Side-chain preferences of a nanobody modelled against cysteine-rich CPCC

The surface covered by the nanobody lay on cysteine-rich CPCC, a protein from Bacillales, and consisted of two helical stretches and the loop between them. It mixed charged and polar side chains with hydrophobic ones. All structures and binding changes described here came from a computational model that assessed predicted interfaces, and none was measured.

The target sequence, possibly one domain of the protein, was MICCGTNELRVEADIGADPIWCNSCLMNLNLEDIAISKSLKQEMMDWVQQYGGWIDWKNEGQWVPNGLELERLHNEHGERLTEKVKQELGPKYKVVFSKSAYGWTP

The starting nanobody sequence was QVQLQESGGGLVQAGGSLRLSCAASGQTLSNYNVGWFRQAPGKEREFVALILSSDGYAYYADSVQGRFTISRDNAETTVYLQMNSLKPEDTAVYYCAATPPSISLSLGSENYWGQGTQVTVSS

Folding the sequences together gives this model.
Amino acid sequence: MICCGTNELRVEADIGADPIWCNSCLMNLNLEDIAISKSLKQEMMDWVQQYGGWIDWKNEGQWVPNGLELERLHNEHGERLTEKVKQELGPKYKVVFSKSAYGWTP
Amino acid sequence: QVQLQESGGGLVQAGGSLRLSCAASGQTLSNYNVGWFRQAPGKEREFVALILSSDGYAYYADSVQGRFTISRDNAETTVYLQMNSLKPEDTAVYYCAATPPSISLSLGSENYWGQGTQVTVSS
């Protein structure tokens, strides 16, 4: 299932990417290839589509109002999704969360 | 198209409680992330609480954590904000907002907004 013969996955949001990565080689994986429920896949896709919603792309990447709060909430949700992925895949997989830190840059 | 209506605002003494309600006309809110924002005079509108459509998990602004609770009714037609231990600084117009789960619930996003309900906390 996972590239590099590893069972280590990373949940991370990025624009235009499925939110699941090989934590060994950092290759973006196809979420459809991951053995988790359809509802969890949909929740993860909804979550990743929110990525960058704290940035006003029309105004040179400035924060939207309450942008720091939005990023915090997105990261908290991402942590919970990572736990759901761990639960569904079982203990032979290691699943880690990588949070967004755009709040420390303009 | 979603039309939201808030209710439950009013005047209350500090330390008191109020429960706000947010309902959509003719439909459920089960497919929406729903949140509460507030705006005091001369201040920017700020986030208060959010409840997810996916599993009903709730998030809160630090200033209200432990005092406010967001919830849905069993039919998922109404979202509530239970406000306990109210302080004068909670005085504001409170707005309900809803968005599909793929869209951030932010002031800069296209949300469905209610009209607002006034909460006034006297000292």
């Amino acid at each position: 299932m996972i590239c590099c013969g590893t069972n280590e996955l990373r949940v991370e949001a990025d624009i235009g990417a499925d939110p699941i990565w090989c934590n060994s080689c950092l290759m973006n994986l196809n979420l459809e290839d991951i053995a988790i429920s359809k509802s969890l896949k949909q929740e993860m896709m909804d979550w990743v589509q929110q990525y960058g919603g704290w940035i006003d792309w029309k105004n040179e990447g400035q924060w939207v109002p309450n942008g720091l709060e939005l990023e915090r909430l997105h990261n908290e949700h991402g942590e919970r999704l990572t736990e759901k992925v761990k639960q569904e895949l079982g203990p032979k997989y290691k699943v880690v969360f990588s949070k967004s830190a755009y709040g420390w840059t303009p | 198209q979603v039309q939201l209506q808030e209710s439950g605002g009013g005047l209350v003494q500090a330390g008191g409680s109020l429960r706000l309600s947010c309902a959509a006309s003719g439909q459920t809110l089960s497919n929406y992330n729903v949140g509460w924002f507030r705006q005091a005079p001369g201040k920017e509108r700020e986030f208060v609480a959010l409840i997810l459509s996916s599993d009903g998990y709730a998030y809160y602004a630090d200033s209200v954590q432990g005092r406010f609770t967001i919830s849905r009714d069993n039919a998922e037609t109404t979202v509530y904000l239970q406000m306990n231990s109210l302080k004068p600084e909670d005085t504001a117009v409170y707005y309900c907002a809803a968005t599909p789960p793929s869209i951030s619930l932010s002031l800069g996003s296209e949300n469905y907004w209610g009209q607002g309900t006034q909460v006034t906390v006297s000292s």

Residues were numbered sequentially along each chain, without an antibody numbering scheme. In each round a script edited the reference, meaning the best design so far, and the variant was compared with it. Target residues are labelled as such, and all others belong to the binder.

Round 1 introduced D55S+G108N into the starting design. D55, in CDR2, formed salt bridges with target R80 and K84 but lay near the like charge of target E43, while G108, in CDR3, had no lasting contact. The variant behaved in the model as an improved binder and became the reference. In a shifted pose, S55 packed against target E43 and D46 and hydrogen-bonded to the latter, while N108 hydrogen-bonded to target D56 and rested on target V64. Framework residue F47 moved from target E69 and L73 to N66 and L70. Relief of charge repulsion and a new CDR3 anchor were both plausible causes, but their effects could not be separated.

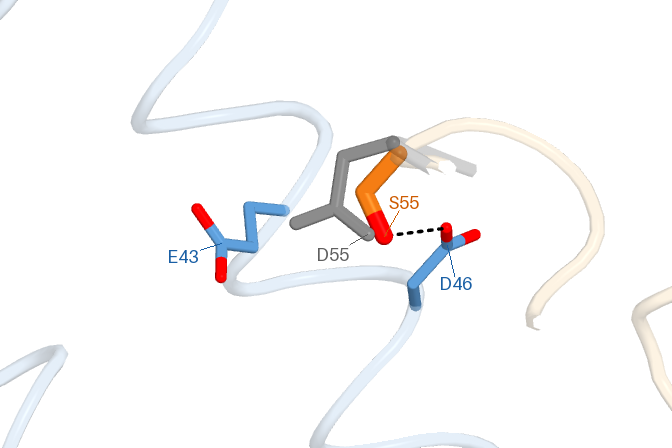
D55S beside target E43 and D46, with the old binder laid onto the new pose, the old side chain in gray, the new one in orange and target residues in blue. The close-ups each come from a single predicted structure, whose polar contacts are dashed; the text follows the consensus of the predictions, so the two can differ.

Round 2 tested S53G, removing a CDR2 hydroxyl that hydrogen-bonded to target D46. The variant was predicted to be about as able to bind the target, and the reference was kept. G53 only grazed that aspartate, and S54 and S55 each lost a contact with it, while F47 regained target L73. The bond from S53 therefore seemed dispensable.

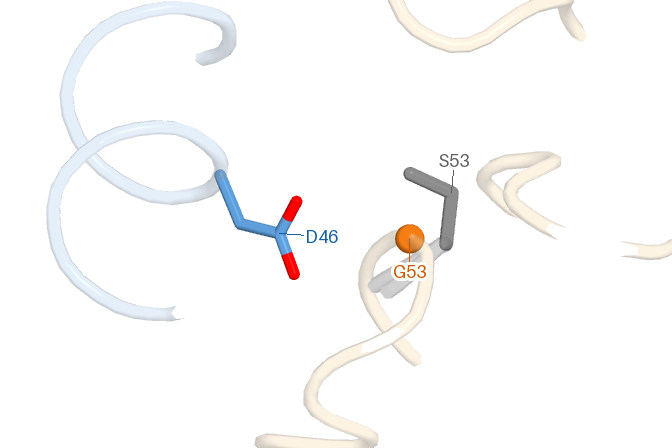
S53G next to target D46.

Round 3 made the CDR3 edit I103K, where the isoleucine had only brushed target Q50. Given I103K, the variant was expected to fall far short of the reference in binding. The lysine scarcely reached target Q49, the pose moved, S104 and L105 lost contacts with target Q50, and S54 lost a hydrogen bond to target D46. The isoleucine may have supported the shape of the loop despite contributing little direct contact.

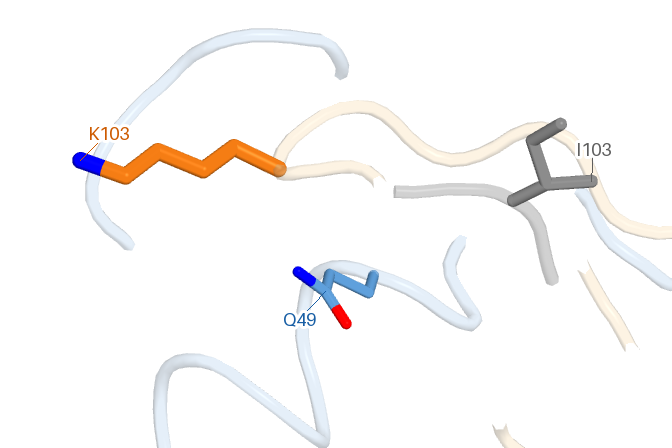
I103K near target Q49, with the old binder laid onto the new pose.

Round 4 combined S55D+Y57G in CDR2. S55 had engaged target E43 and D46, while Y57 lay against target H77 and hydrogen-bonded to target R80. With these edits, predicted affinity decreased sharply. The model could not place the variant with confidence. Returning a carboxylate to an acidic patch and removing an aromatic ring could each have contributed.

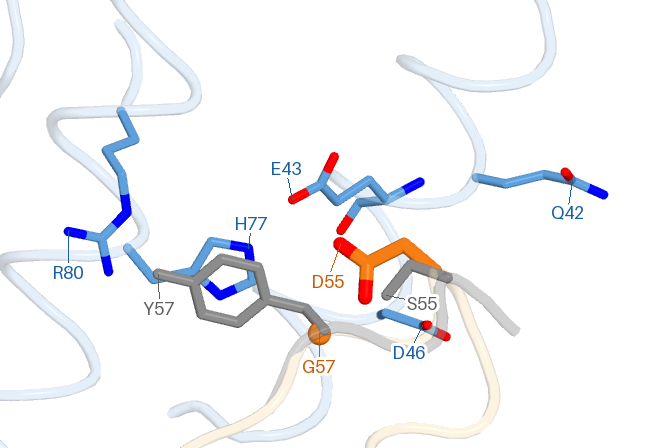
S55D+Y57G with target E43, D46, H77 and R80, the variant laid onto the earlier design's pose.

In round 5, S54M+S55L replaced two CDR2 serines that both hydrogen-bonded to target D46. The pair was computed to worsen binding greatly. No reliable pose emerged. Both replacements were larger and lacked a hydroxyl, so they probably suited the exposed carboxylate poorly, although neither was tested alone.

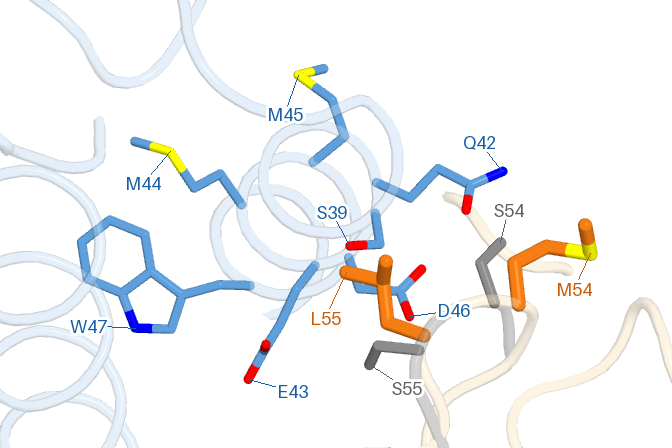
S54M+S55L near target Q42, E43 and D46, the variant laid onto the earlier design's pose.

Round 6 paired S53T+E110R, altering the serine bonded to target D46 and a CDR3 glutamate that formed a salt bridge with target K58. Calculations indicated that the pair strongly disfavored complex formation. The binding arrangement was left uncertain. Charge reversal opposite a lysine was a plausible cause, but an effect of the branched threonine could not be excluded.

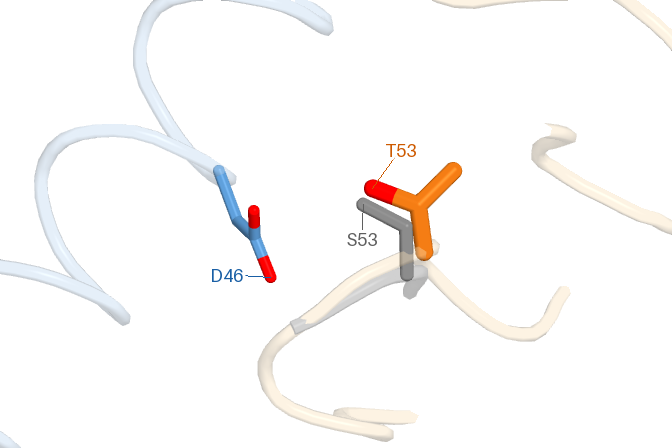
S53T beside target D46.

Round 7 examined S55K, at the serine nestled against target E43 and D46. In the model, the variant behaved as a severely compromised binder. It adopted no dependable pose, although a positive charge might have seemed suited to two acidic neighbours. This suggested that the site needed a small side chain more than an opposite charge.

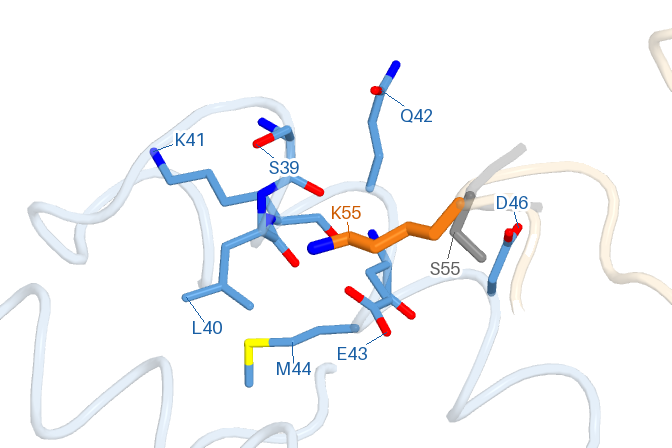
S55K near target Q42, E43 and D46, the variant laid onto the earlier design's pose.

Round 8 introduced N33Y+E110W. N33, in CDR1, lightly touched target Q50, and E110 was paired with target K58. The variant was predicted to be far less able to bind the target. Its placement could not be established. Crowding by either aromatic ring, or loss of the salt bridge, might have been responsible.

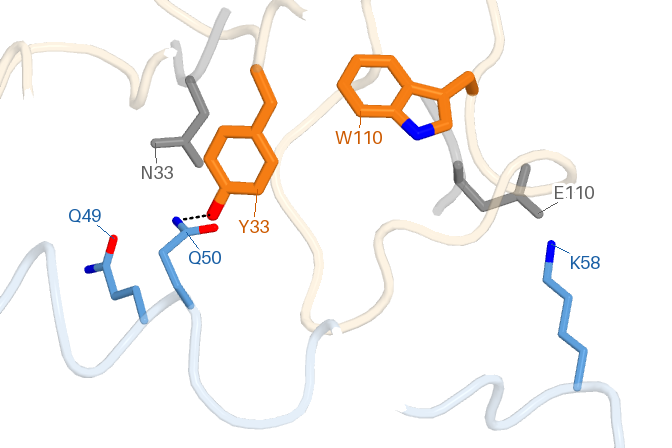
N33Y+E110W with target Q49, Q50 and K58.

Round 9 tested Y59R, replacing a CDR2 tyrosine that packed on target L73, H74 and H77 and hydrogen-bonded to the last of these. Given this edit, the variant was expected to bind much more weakly than the reference. The model found no convincing pose. A flexible, charged arginine was probably a poor substitute for a broad ring lying across leucine and histidine side chains.

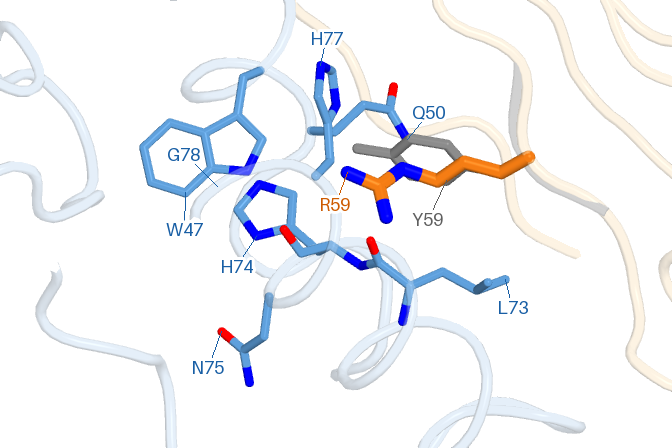
Y59R beside target L73, H74 and H77, the variant laid onto the earlier design's pose.

Round 10 made the CDR2 edit L52I, at a leucine resting on target D46 and Q50. Predicted affinity decreased. The isoleucine kept both partners, but neighbouring S53 lost its hydrogen bond to target D46. Since that bond had seemed dispensable in round 2, the contacts did not fully explain the result. Branching nearer the backbone may have subtly worsened the fit.

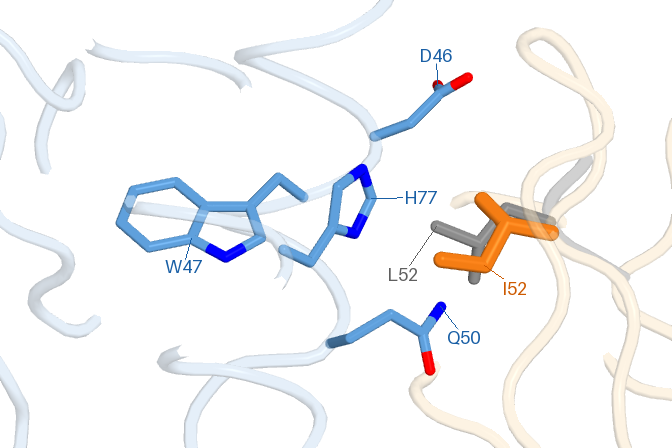
L52I among target D46, W47, Q50 and H77.

Round 11 combined L52K+P101Y, changing the same leucine over target D46 and Q50 and a CDR3 proline that just reached target Q49. These edits were computed to worsen binding substantially. No pose could be assigned with confidence. The lysine put charge into a packing position and the tyrosine removed a backbone constraint, and either might have disrupted the interface.

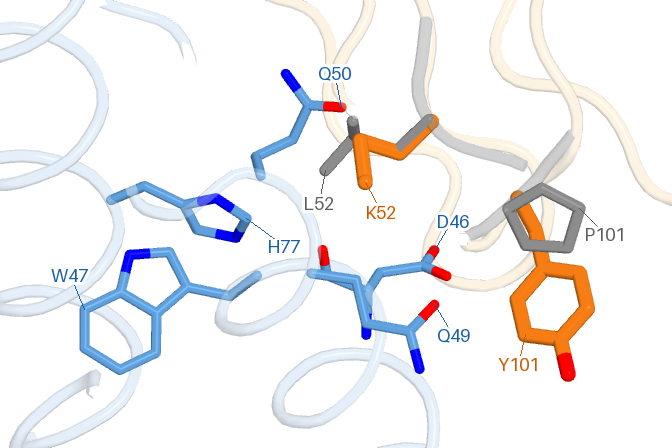
L52K+P101Y near target D46, Q49 and Q50, the variant laid onto the earlier design's pose.

Round 12 tested S104L in CDR3, where the serine touched target Q50 and hydrogen-bonded to the backbone of target Q49 and Q50. Calculations indicated that the edit favored complex formation, and the variant became the reference. L104 made a backbone hydrogen bond to target Q50 and packed against target Q50, G53, W54 and L70. P101 gained a backbone bond to target Q50 and S54 gained packing on target Q42 and D46, while S53, S54 and L105 each lost a hydrogen bond. Filling a partly hydrophobic recess apparently outweighed the lost polar contacts.

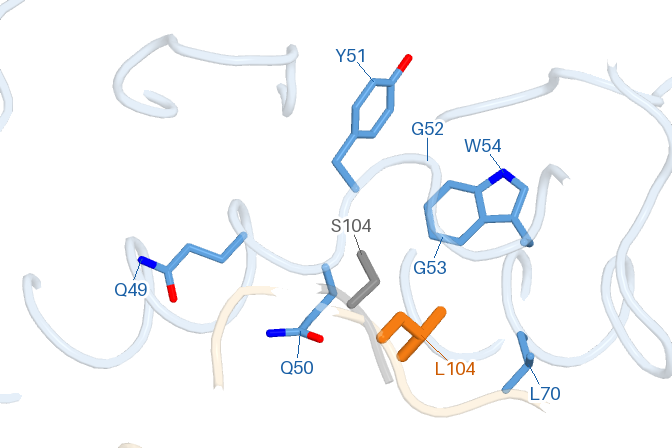
S104L among target Q50, G53, W54 and L70.

Round 13 applied N108M to the asparagine that hydrogen-bonded to target D56 and packed on target V64. The variant behaved in the model as a badly compromised binder. Methionine maintained no contact with the target, probably because it could not replace the amide as a donor to the aspartate. This supported a role for N108, without showing its share of the gain in round 1.

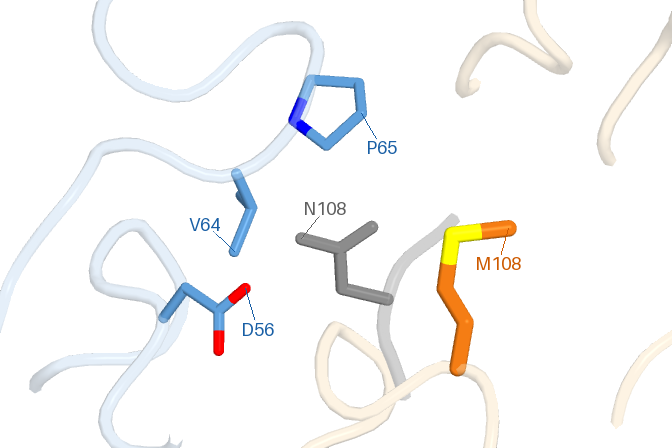
N108M near target D56, V64 and P65.

Round 14 brought together L52I+S53T. L52 still packed on target D46 and Q50, whereas S53 now only skimmed the aspartate. The variant was predicted to be less able to bind the target. I52 lay against target H77 instead, T53 had no persistent partner, and S54 lost its hold on target Q42 and D46. The CDR2 tip appeared to have loosened, consistent with round 10, though the threonine's contribution remained unresolved.

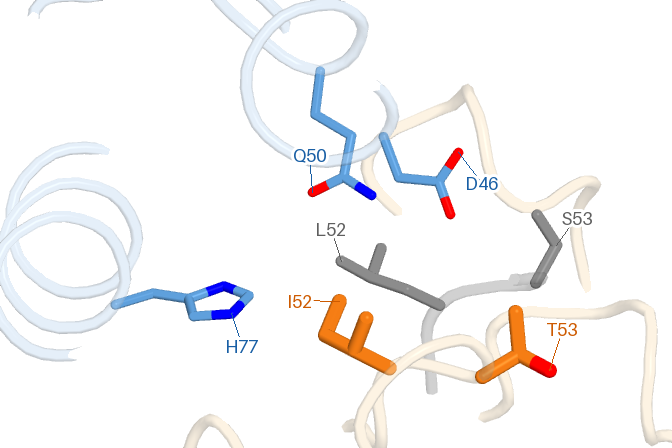
L52I+S53T with target D46, Q50 and H77.

Round 15 tested L52T+S106P, changing the leucine on target D46 and Q50 and a CDR3 serine that packed on target V64. Given both edits, the variant was expected to fall well short of the reference in binding. T52 kept its partners and added a hydrogen bond to target D46, but P106 only grazed target G53 and V64. The pose shifted, and S54, Y57 and Y59 lost packing on target Q42, R80 and H74, respectively. A smaller residue at 52 or a constrained backbone at 106 could have displaced the binder.

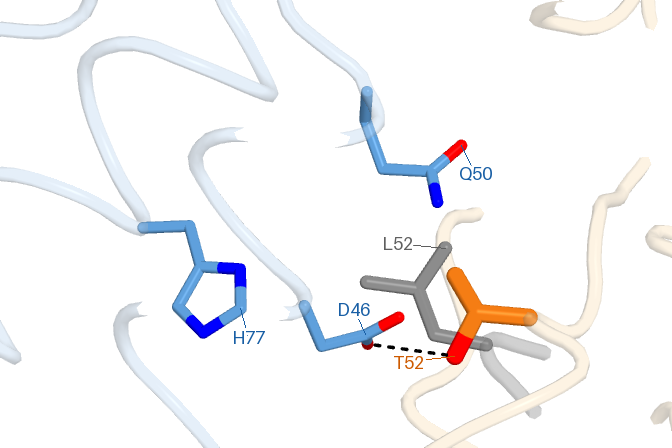
L52T beside target D46, Q50 and H77.

Round 16 introduced L104W, enlarging the leucine seated against target Q50, G53, W54 and L70. Predicted affinity fell steeply. The tryptophan reached target I15, Y51, G52 and W57 and hydrogen-bonded to the backbone of target Y51, but left target W54 and L70. F47 also lost its contacts with target N66, and S54 its packing on target D46. The ring was probably too large for the recess and settled elsewhere at the expense of the wider interface.

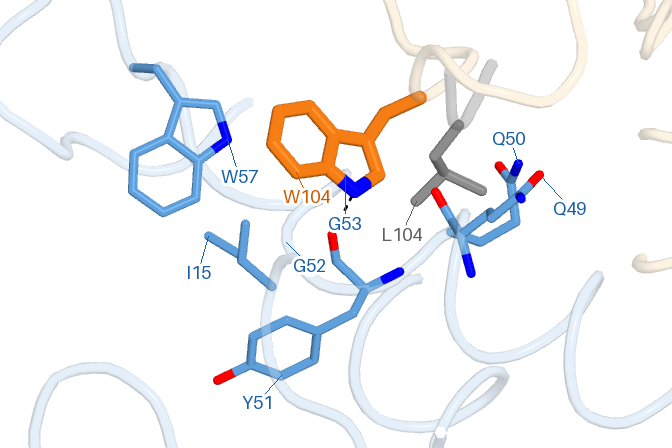
L104W among target I15, Q50, Y51, G52, G53 and W57.

Round 17 tested L52R alone, again replacing the leucine packed on target D46 and Q50. This edit was computed to worsen binding severely. The model gave no trustworthy pose. Together with the other edits here, this suggested that leucine's shape mattered more than a possible salt bridge to the aspartate.

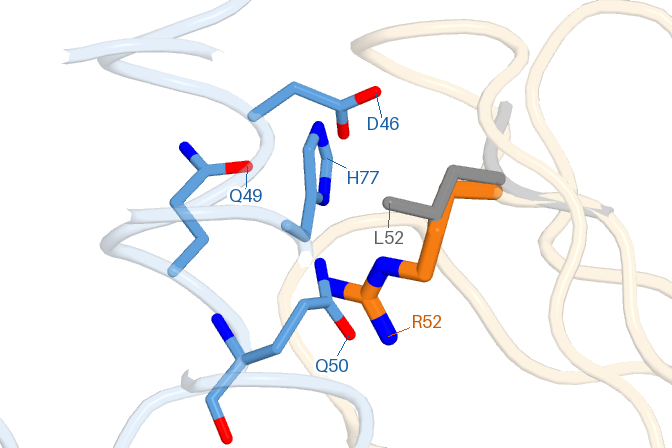
L52R near target D46, Q50 and H77, the variant laid onto the earlier design's pose.

Round 18 made L104V, shortening the side chain that spanned target Q50, G53, W54 and L70. Calculations indicated that it disfavored complex formation. Valine retained target Q50 and G53 but did not reach the two hydrophobic residues. S54 and L105 recovered hydrogen bonds and framework D62 gained packing on target E69, while P101 lost its bond to target Q50 and S106 left target V64. Valine seemed too short to fill the recess.

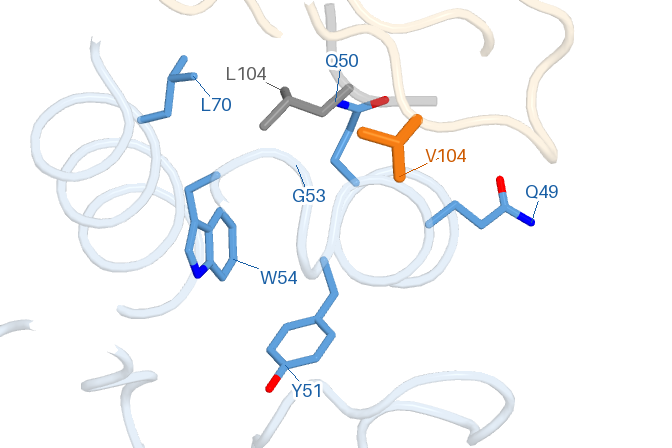
L104V with target Q50, G53, W54 and L70.

Round 19 tested S106T, at the serine lying against target V64. The variant behaved in the model as an improved binder and became the reference. T106 packed on the same valine, so the contacts offered no clear explanation. The added methyl group may have tightened that packing or steadied the loop.

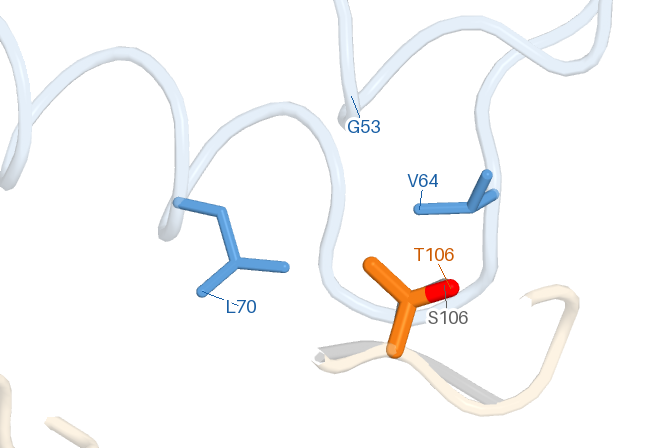
S106T near target G53, V64 and L70.

The best design overall carried D55S+S104L+S106T+G108N. It had a confidently modelled interface and was predicted to bind far better than the starting nanobody.

Its sequence was QVQLQESGGGLVQAGGSLRLSCAASGQTLSNYNVGWFRQAPGKEREFVALILSSSGYAYYADSVQGRFTISRDNAETTVYLQMNSLKPEDTAVYYCAATPPSILLTLNSENYWGQGTQVTVSS

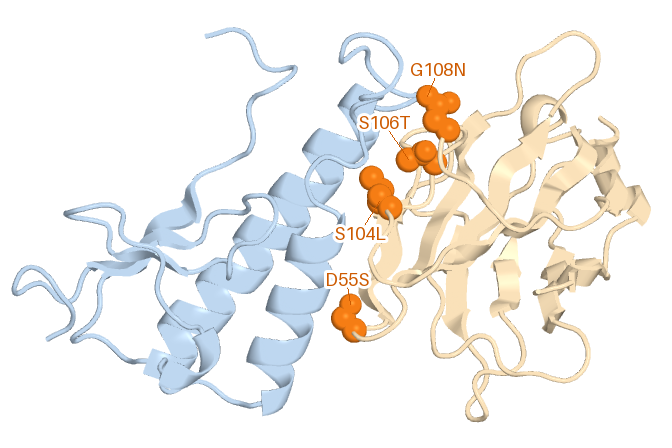
The whole final complex, with the target in pale blue, the binder in pale orange and the side chains that differ from the start as orange spheres.

Taken together, the predictions favored small polar residues facing the acidic helix, with S54 and S55 against target D46, and leucine at 52 spanning target D46 and Q50. On the other helix they favored an aromatic Y59 across target L73, H74 and H77. Y57 lay beside it on target H77 and R80 but was never edited alone. In CDR3, the preferred residues were isoleucine at 103, leucine at 104 between target Q50, G53 and L70, threonine at 106 on target V64, and asparagine at 108 bonded to target D56. N33 and P101 also bonded to target Q50, while the unedited F47, D62 and L107 met target N66, R72 and P65, respectively.

The predictions argued against long cationic side chains at 52, 55, 59 and 103, even beside acidic target residues, and against isoleucine at 52, valine or tryptophan at 104, and methionine at 108. Replacing E110 was unfavorable only in paired edits, so that warning was less certain. In the model, this surface rewarded side chains of closely matched size and well-placed neutral hydrogen bonds more than added charge or bulk.